The starting design is an 84-residue helical minibinder: MLSKKEKRAIKYIKKIIKKLEKNGDKDKEEDLQLIRNIVLALEGFSPKLSLDFIKRTKGKDVKEQIKESKKALKELEKFLEENQ

Its target is the recombination protein NinG from Vibrionaceae, or possibly one domain of it: MRNMKRSYRLEKAQAQFNRFIRLRDAGKPCISCERYIELSQLDAGHYRSIGAAPELRFNEDNCHGQCRECNGFKSANKTEYRGSLIDKIGLKRVEEIEQHHPPANWSIEDIYQIEKEYKAKSDVMESRWEQYYESA

The predicted pose of the binder on its target:
């Protein structure tokens, strides 16, 4: 049986990483259909899925803002994603994501530090909006 | 000639403005979120346009926010045309 604590930590870290991706890509088009999506409806969609490439689940070049429709159904078709991704980050970086990657072998402590990092980055971004708009 | 990205952004901002008009004073939190989405879209093209929009809408009622949103859209259109 796998350690439920590790799986739980991965879930928490993934939530903060995905939150960061949504905030980073807010105001930009869906990576797949290129429509503009309100922040409340924007997902963090992985180019190489967590199942297929678990070592890339916290890779910022491997995850981009995507509408829920594309994330659920159309993102299984990588063609549209790949084209937009090349335009966004360049062919070389896309090819690097597509290369073979060794297992990441994160310890429980590594996963906790990832969670803390992305929580902190996300909090800074939200705090700037709150200060910017509501300060007076 | 505006790019597809630029045309989509203009269409999107028009849609948000229509939502603001429809919502009006009914839900101030929804109005705030709609304004945030305009700010985010503007920032993708011009940080200056986005900042100016924030300054002009901060603390204003929804009627003024709608007026400023329409003005910001016109300013974006002009900015995009001048950078052809």

All structures and binding effects described here are computed, and none has been measured.

The binder sits across two patches of the target. Helix 1 follows a target loop, with binder R8, A9 and Y12 gathered around target Y36, and binder I16 against target E38. Salt bridges flank this stretch, from binder R8 to target E34 and from binder K19 to target E38. On helix 2, binder N37 hydrogen bonds to the backbone of target L39.

The second patch is an aromatic helix near the target's C-terminus. Binder L32, I35, V39, I54 and K58 cover target W129, Y132 and Y133, while binder R36 pairs with target E126.

## Round 1: K19→L

K19→L is predicted to be strongly unfavorable for binding. Binder K19, on helix 1, forms a salt bridge with target E38, and with leucine there the complex has no reliable modelled arrangement. Binder E30 also lies near that target glutamate, so the lysine may be needed to offset two neighboring negative charges. The starting design remains the current lead.

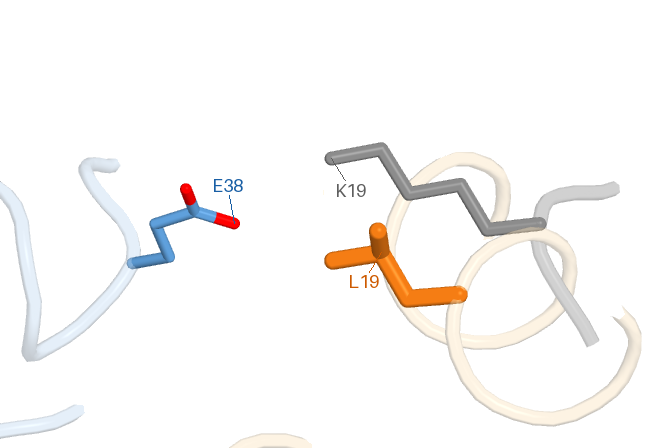
Binder edit K19→L beside target E38, with the old side chain in gray, the new one in orange and the target in blue. Each close-up shows one of several predicted models, with close polar atoms joined by dashes; the description keeps to bonds found in a majority of the models.

## Round 2: A9→S

The computed binding outlook for A9→S is negative, by a wide margin. Binder A9, on helix 1, rests its methyl group against target Y36, whereas the serine variant cannot be placed on the target with confidence. A hydroxyl may be costly to bury against the ring without a hydrogen-bond partner. The edit is dropped.

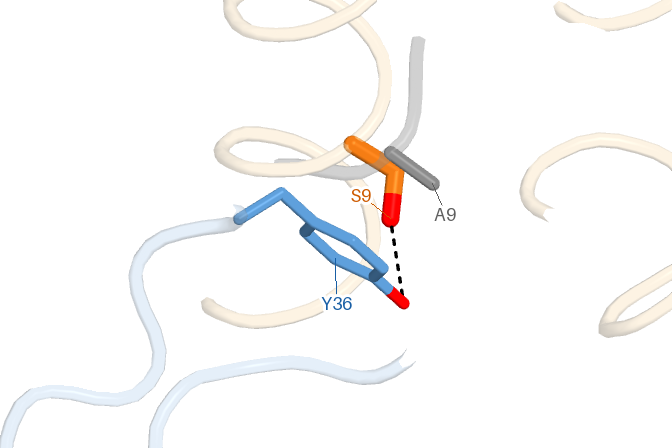
Binder edit A9→S next to target Y36.

## Round 3: L34→N

L34→N probably makes no difference to predicted binding. Binder L34, on helix 2, only grazes target E38, and asparagine keeps no consistent contact. Binder L40 picks up a contact with target L39, to no evident benefit. The leucine seems to contribute little to the interface, and the current lead is unchanged.

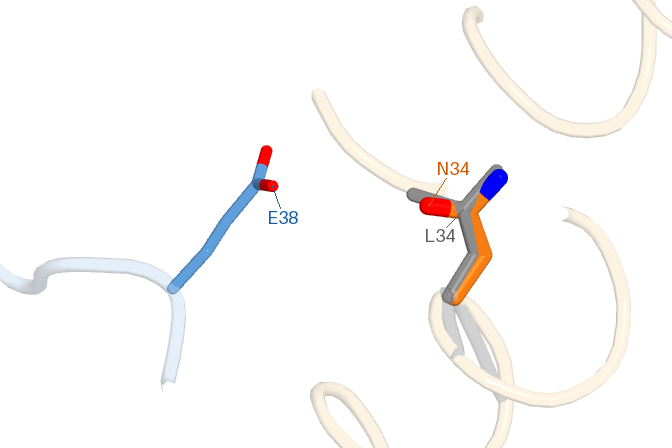
Binder edit L34→N near target E38.

## Round 4: V39→I + L40→E

V39→I + L40→E is modelled as highly unfavorable for binding. On helix 2, binder V39 leans on target W129 and binder L40 on target A26, and the variant finds no convincing docked position. Glutamate may bring charge into a nonpolar contact, or isoleucine may crowd the tryptophan, but the two effects cannot be separated. Neither edit is kept.

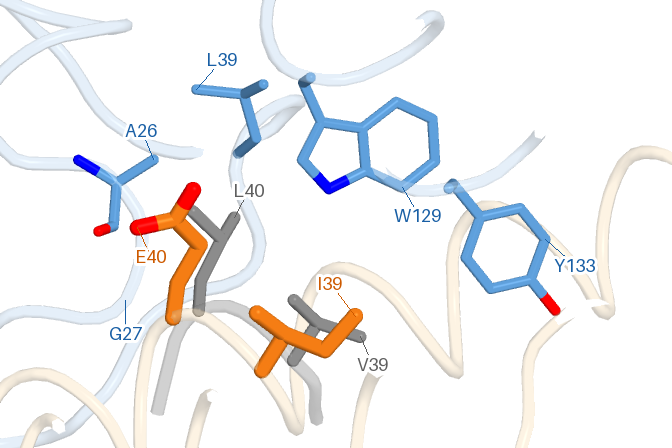
Binder edits V39→I + L40→E with target A26, G27, L39, W129 and Y133.

## Round 5: R36→Q

For R36→Q, the predicted binding outlook is negative. Binder R36, on helix 2, lies along target L39 and W129 and forms a salt bridge with target E126. Glutamine retains only the tryptophan contact. Binder K58 gains a hydrogen bond to the backbone of target Y132 and a contact with target A136, but these apparently do not make up for arginine's charge and reach. Arginine stays.

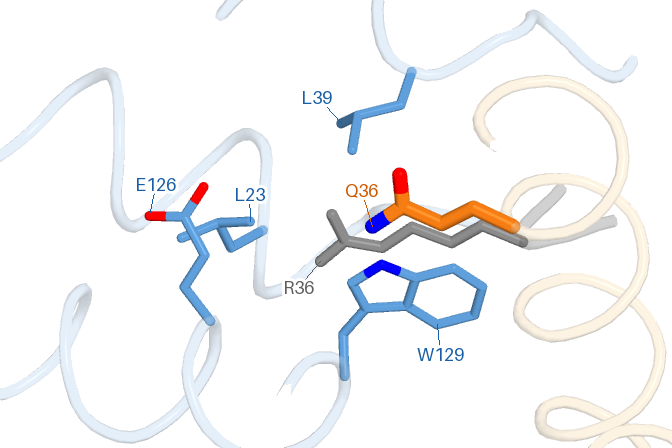
Binder edit R36→Q among target L23, L39, E126 and W129.

## Round 6: Y12→F

Y12→F is expected to improve binding. On helix 1, phenylalanine covers target Y36, I37 and E38 just as tyrosine does, and binder K5 and F45 now also reach target Y36. The ring seems to be the useful part, and shedding the hydroxyl may let the binder settle more closely around the loop. This variant becomes the current lead.

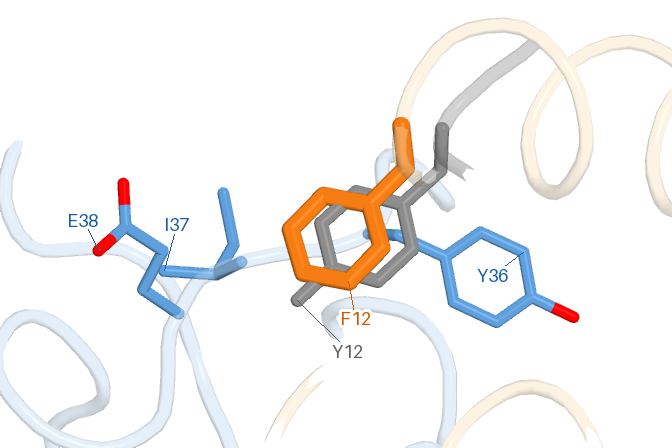
Binder edit Y12→F against target Y36, I37 and E38.

## Round 7: R36→E

R36→E is computed to be very unfavorable for binding. The salt bridge to target E126 disappears, and firm contact with target L39 and W129 gives way to glancing contact with those residues and target Y133. Binder K19 also loses its packing against target E38. Putting an acid near target E126 plausibly turns attraction into repulsion, which would fit a larger penalty than glutamine's. The edit is discarded.

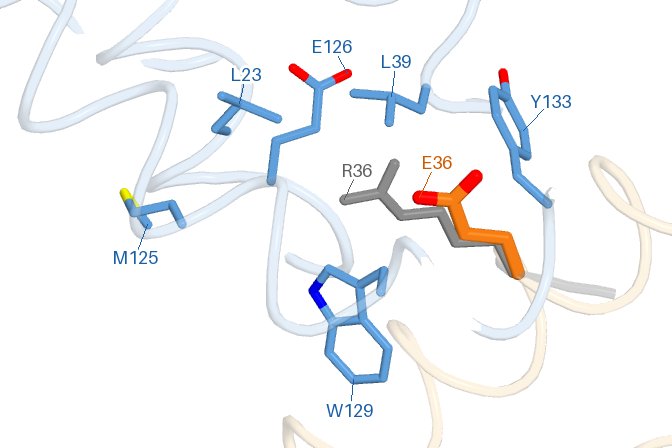
Binder edit R36→E with target L39, E126, W129 and Y133.

## Round 8: I16→Y + I54→W

The modelled binding outlook for I16→Y + I54→W is sharply negative. Binder I16, on helix 1, meets target E38, and binder I54, on helix 3, meets target Y132 and Y133. With both enlarged, no dependable binding geometry emerges. Either ring could be too bulky for its site, though this pair cannot show which. The current lead keeps both isoleucines.

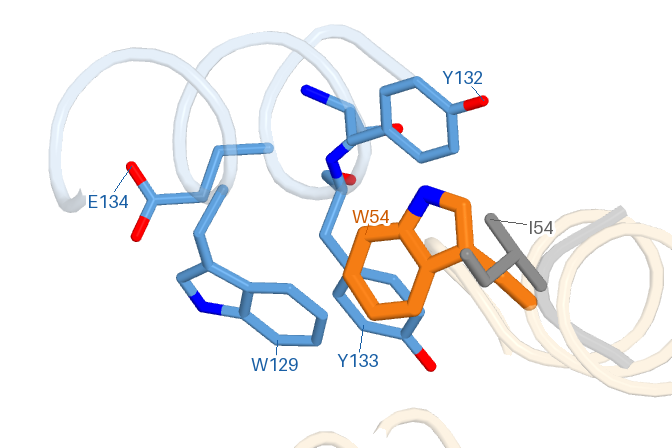
Binder edit I54→W, overlaid on the earlier design's pose, with target W129, Y132, Y133 and E134.

## Round 9: R8→V + L34→F

R8→V + L34→F is predicted to impair binding severely. Valine on helix 1 touches target R35 and Y36 but gives up arginine's packing and salt bridge with target E34. Phenylalanine on helix 2 only skims target E38, as leucine does. Binder K5 and F45 lose target Y36, and binder E30 is no longer close to target E38. The binder may have shifted along the loop through either edit, and both are dropped.

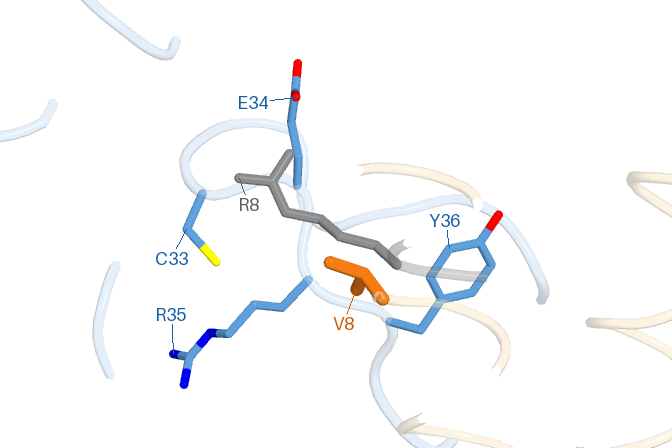
Binder edit R8→V beside target C33, E34, R35 and Y36.

## Round 10: R8→Y + R36→Y

R8→Y + R36→Y is unfavorable for predicted binding. Both new rings find partners: binder Y8 lies against target E34, R35 and Y36, and binder Y36 against target L39 and W129. However, the salt bridges to target E34 and E126 are gone, and binder K5 leaves target Y36. Losing the E126 pairing could account for the decline, as in round 5, though neither edit is tested alone. The current lead stands.

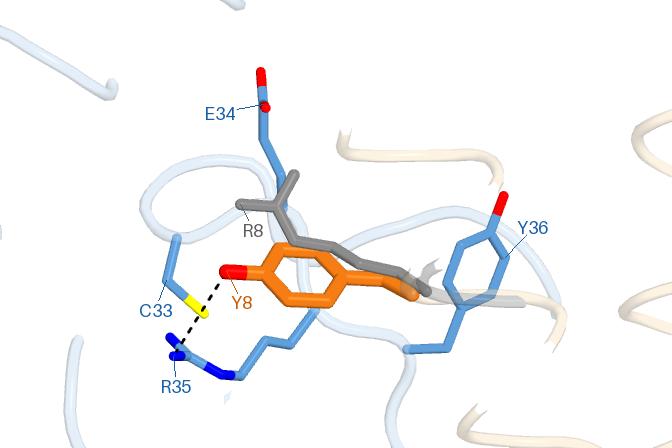
Binder edit R8→Y alongside target C33, E34, R35 and Y36.

## Round 11: A9→K + L34→R

For A9→K + L34→R, the computed binding outlook is strongly negative. Binder K9 still touches target Y36, but binder K5 and F45 no longer do. Binder R34 makes no lasting target contact, and binder E30 moves away from target E38. A long, charged side chain in alanine's place may disrupt the cluster around the tyrosine, although the arginine could also contribute. Neither edit goes forward.

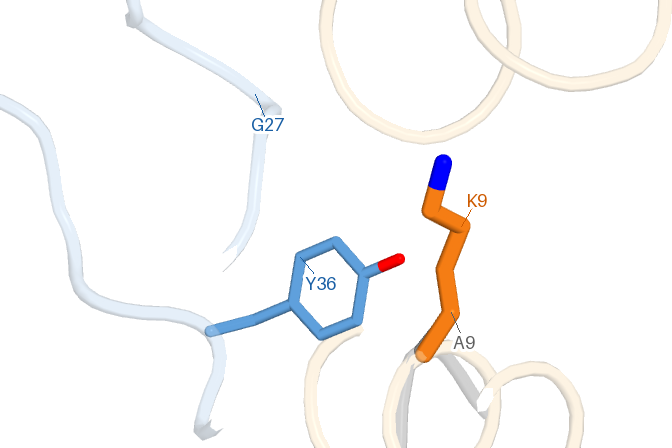
Binder edit A9→K with target G27 and Y36.

## Round 12: I54→M + K58→P

I54→M + K58→P probably leaves modelled binding about where it is. Methionine on helix 3 preserves the contacts with target Y132 and Y133. Proline, in the following loop, touches both rings, where lysine touches target Y133. These aromatic surfaces seem to accept more than one nonpolar shape. With no clear gain, the pair is not adopted.

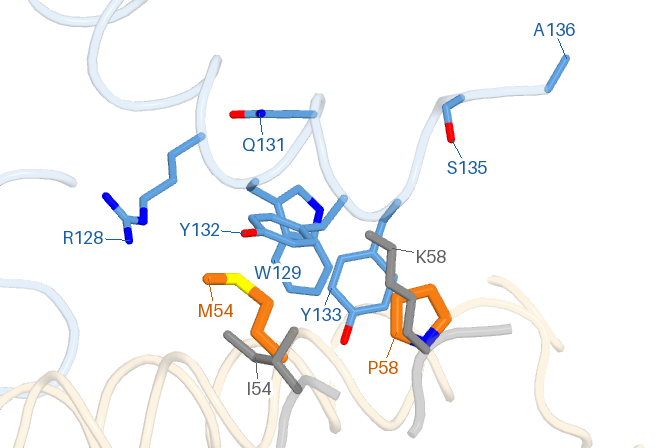
Binder edits I54→M + K58→P near target W129, Y132, Y133 and A136.

## Round 13: A9→V

A9→V is predicted to be neutral for binding. Valine keeps alanine's contact with target Y36, while binder K5 loses its own. Taken with the serine and lysine variants, this suggests that the site suits a compact nonpolar side chain and has a little room to spare. The current lead retains alanine.

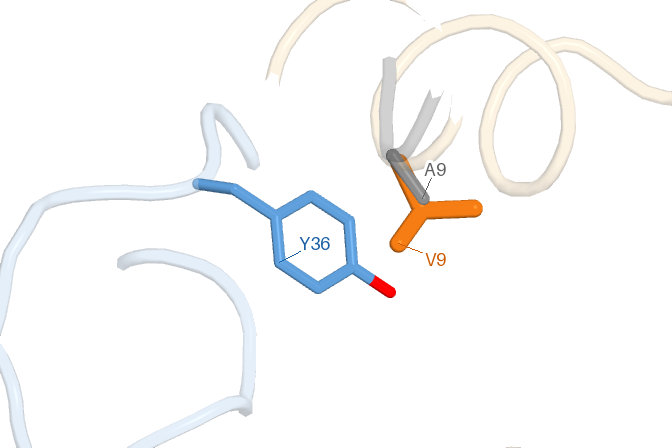
Binder edit A9→V against target Y36.

## Round 14: K15→E + I35→P

The expected binding outlook for K15→E + I35→P is negative. In the current lead, binder K15 on helix 1 just brushes target E38, and glutamate has no stable contact. Binder position 35 only skims target Y133 with either side chain. Elsewhere, binder L32 loses target Y133 and binder E30 draws away from target E38. Proline may distort helix 2, or the new acid may be repelled by target E38. Both edits are set aside.

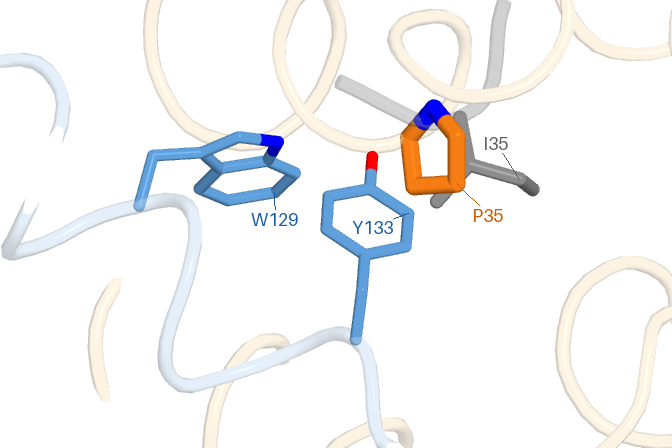
Binder edit I35→P near target W129 and Y133.

## Round 15: R8→N + L32→E

R8→N + L32→E is predicted to improve binding. Asparagine on helix 1 trades the salt bridge with target E34 for a hydrogen bond to that residue's backbone, and nestles against target E34, R35 and Y36. On helix 2, glutamate gives up leucine's contact with target Y133 and finds no regular partner. Binder K4 now reaches target E34, and binder K58 hydrogen bonds to the backbone of target Y133.

The short amide may draw helix 1 closer to the loop, but the gain belongs to the pair. Both edits join Y12→F in the current lead.

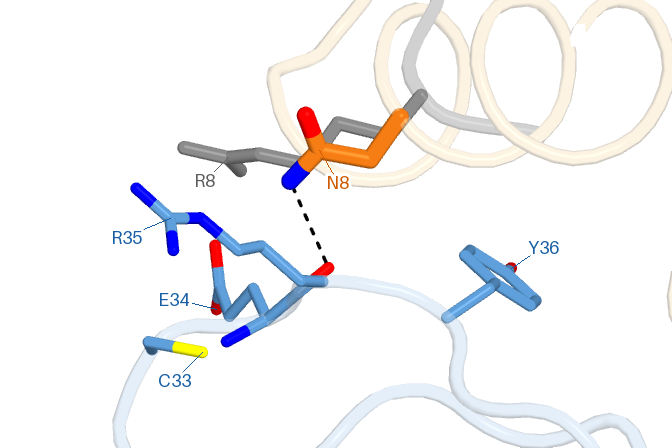
Binder edit R8→N with target C33, E34, R35 and Y36.

## Round 16: L51→I

L51→I is computed to be neutral for binding. On helix 3, leucine touches target A136, whereas isoleucine touches target Y132. Binder L40 gains target W129 and binder A41 gains target Y36, but binder E43 loses its hydrogen bond to target Y132. These changes appear to cancel, and leucine stays.

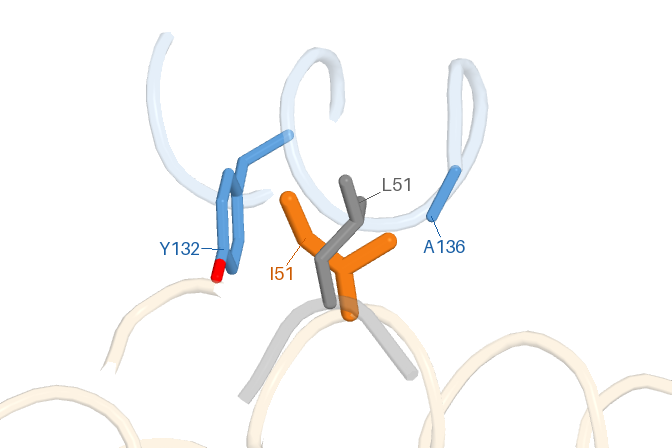
Binder edit L51→I beside target Y132 and A136.

## The final design

The best design overall is the one from round 15: MLSKKEKNAIKFIKKIIKKLEKNGDKDKEEDEQLIRNIVLALEGFSPKLSLDFIKRTKGKDVKEQIKESKKALKELEKFLEENQ

It carries R8→N + Y12→F + L32→E and is predicted to bind far better than the starting design, with a confidently modelled interface.

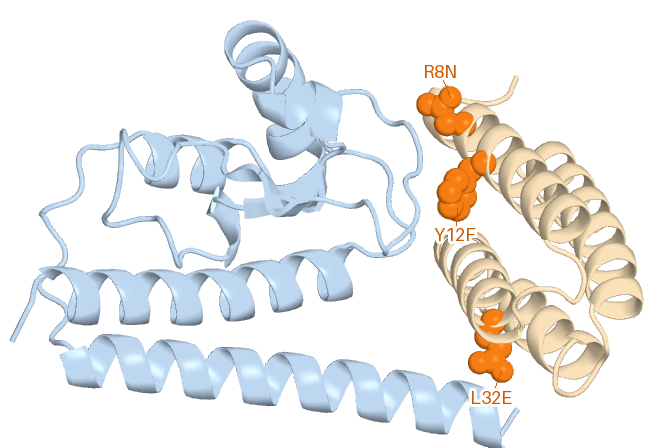
The whole final complex, with the target in pale blue, the binder in pale orange and the side chains that differ from the start as orange spheres.

## What this target wants from a binder

Along the target loop from E34 to L39, the predictions favor close nonpolar packing flanked by polar contacts. Binder position 12 does better with phenylalanine than tyrosine, and position 9 suits alanine or valine against target Y36. Lysine at binder position 19 supplies the charge partner for target E38. Binder position 8 can do without a salt bridge, at least when asparagine bonds to the target backbone and L32→E accompanies it.

At the target's aromatic helix, the predictions favor arginine at binder position 36, where it both pairs with target E126 and lies against target W129. Every variant replacing it fares worse. Binder position 54 carries a medium-sized nonpolar side chain against target Y132 and Y133, either isoleucine or, alongside K58→P, methionine.

The clearest things to avoid in the binder are serine at position 9, loss of the positive charge at 19, and a neutral or especially an acidic residue at 36. Large rings at 16 and 54, lysine at 9, glutamate at 40 and proline within helix 2 also appear in designs with poorer predicted binding, though only in paired edits, so those warnings are less certain.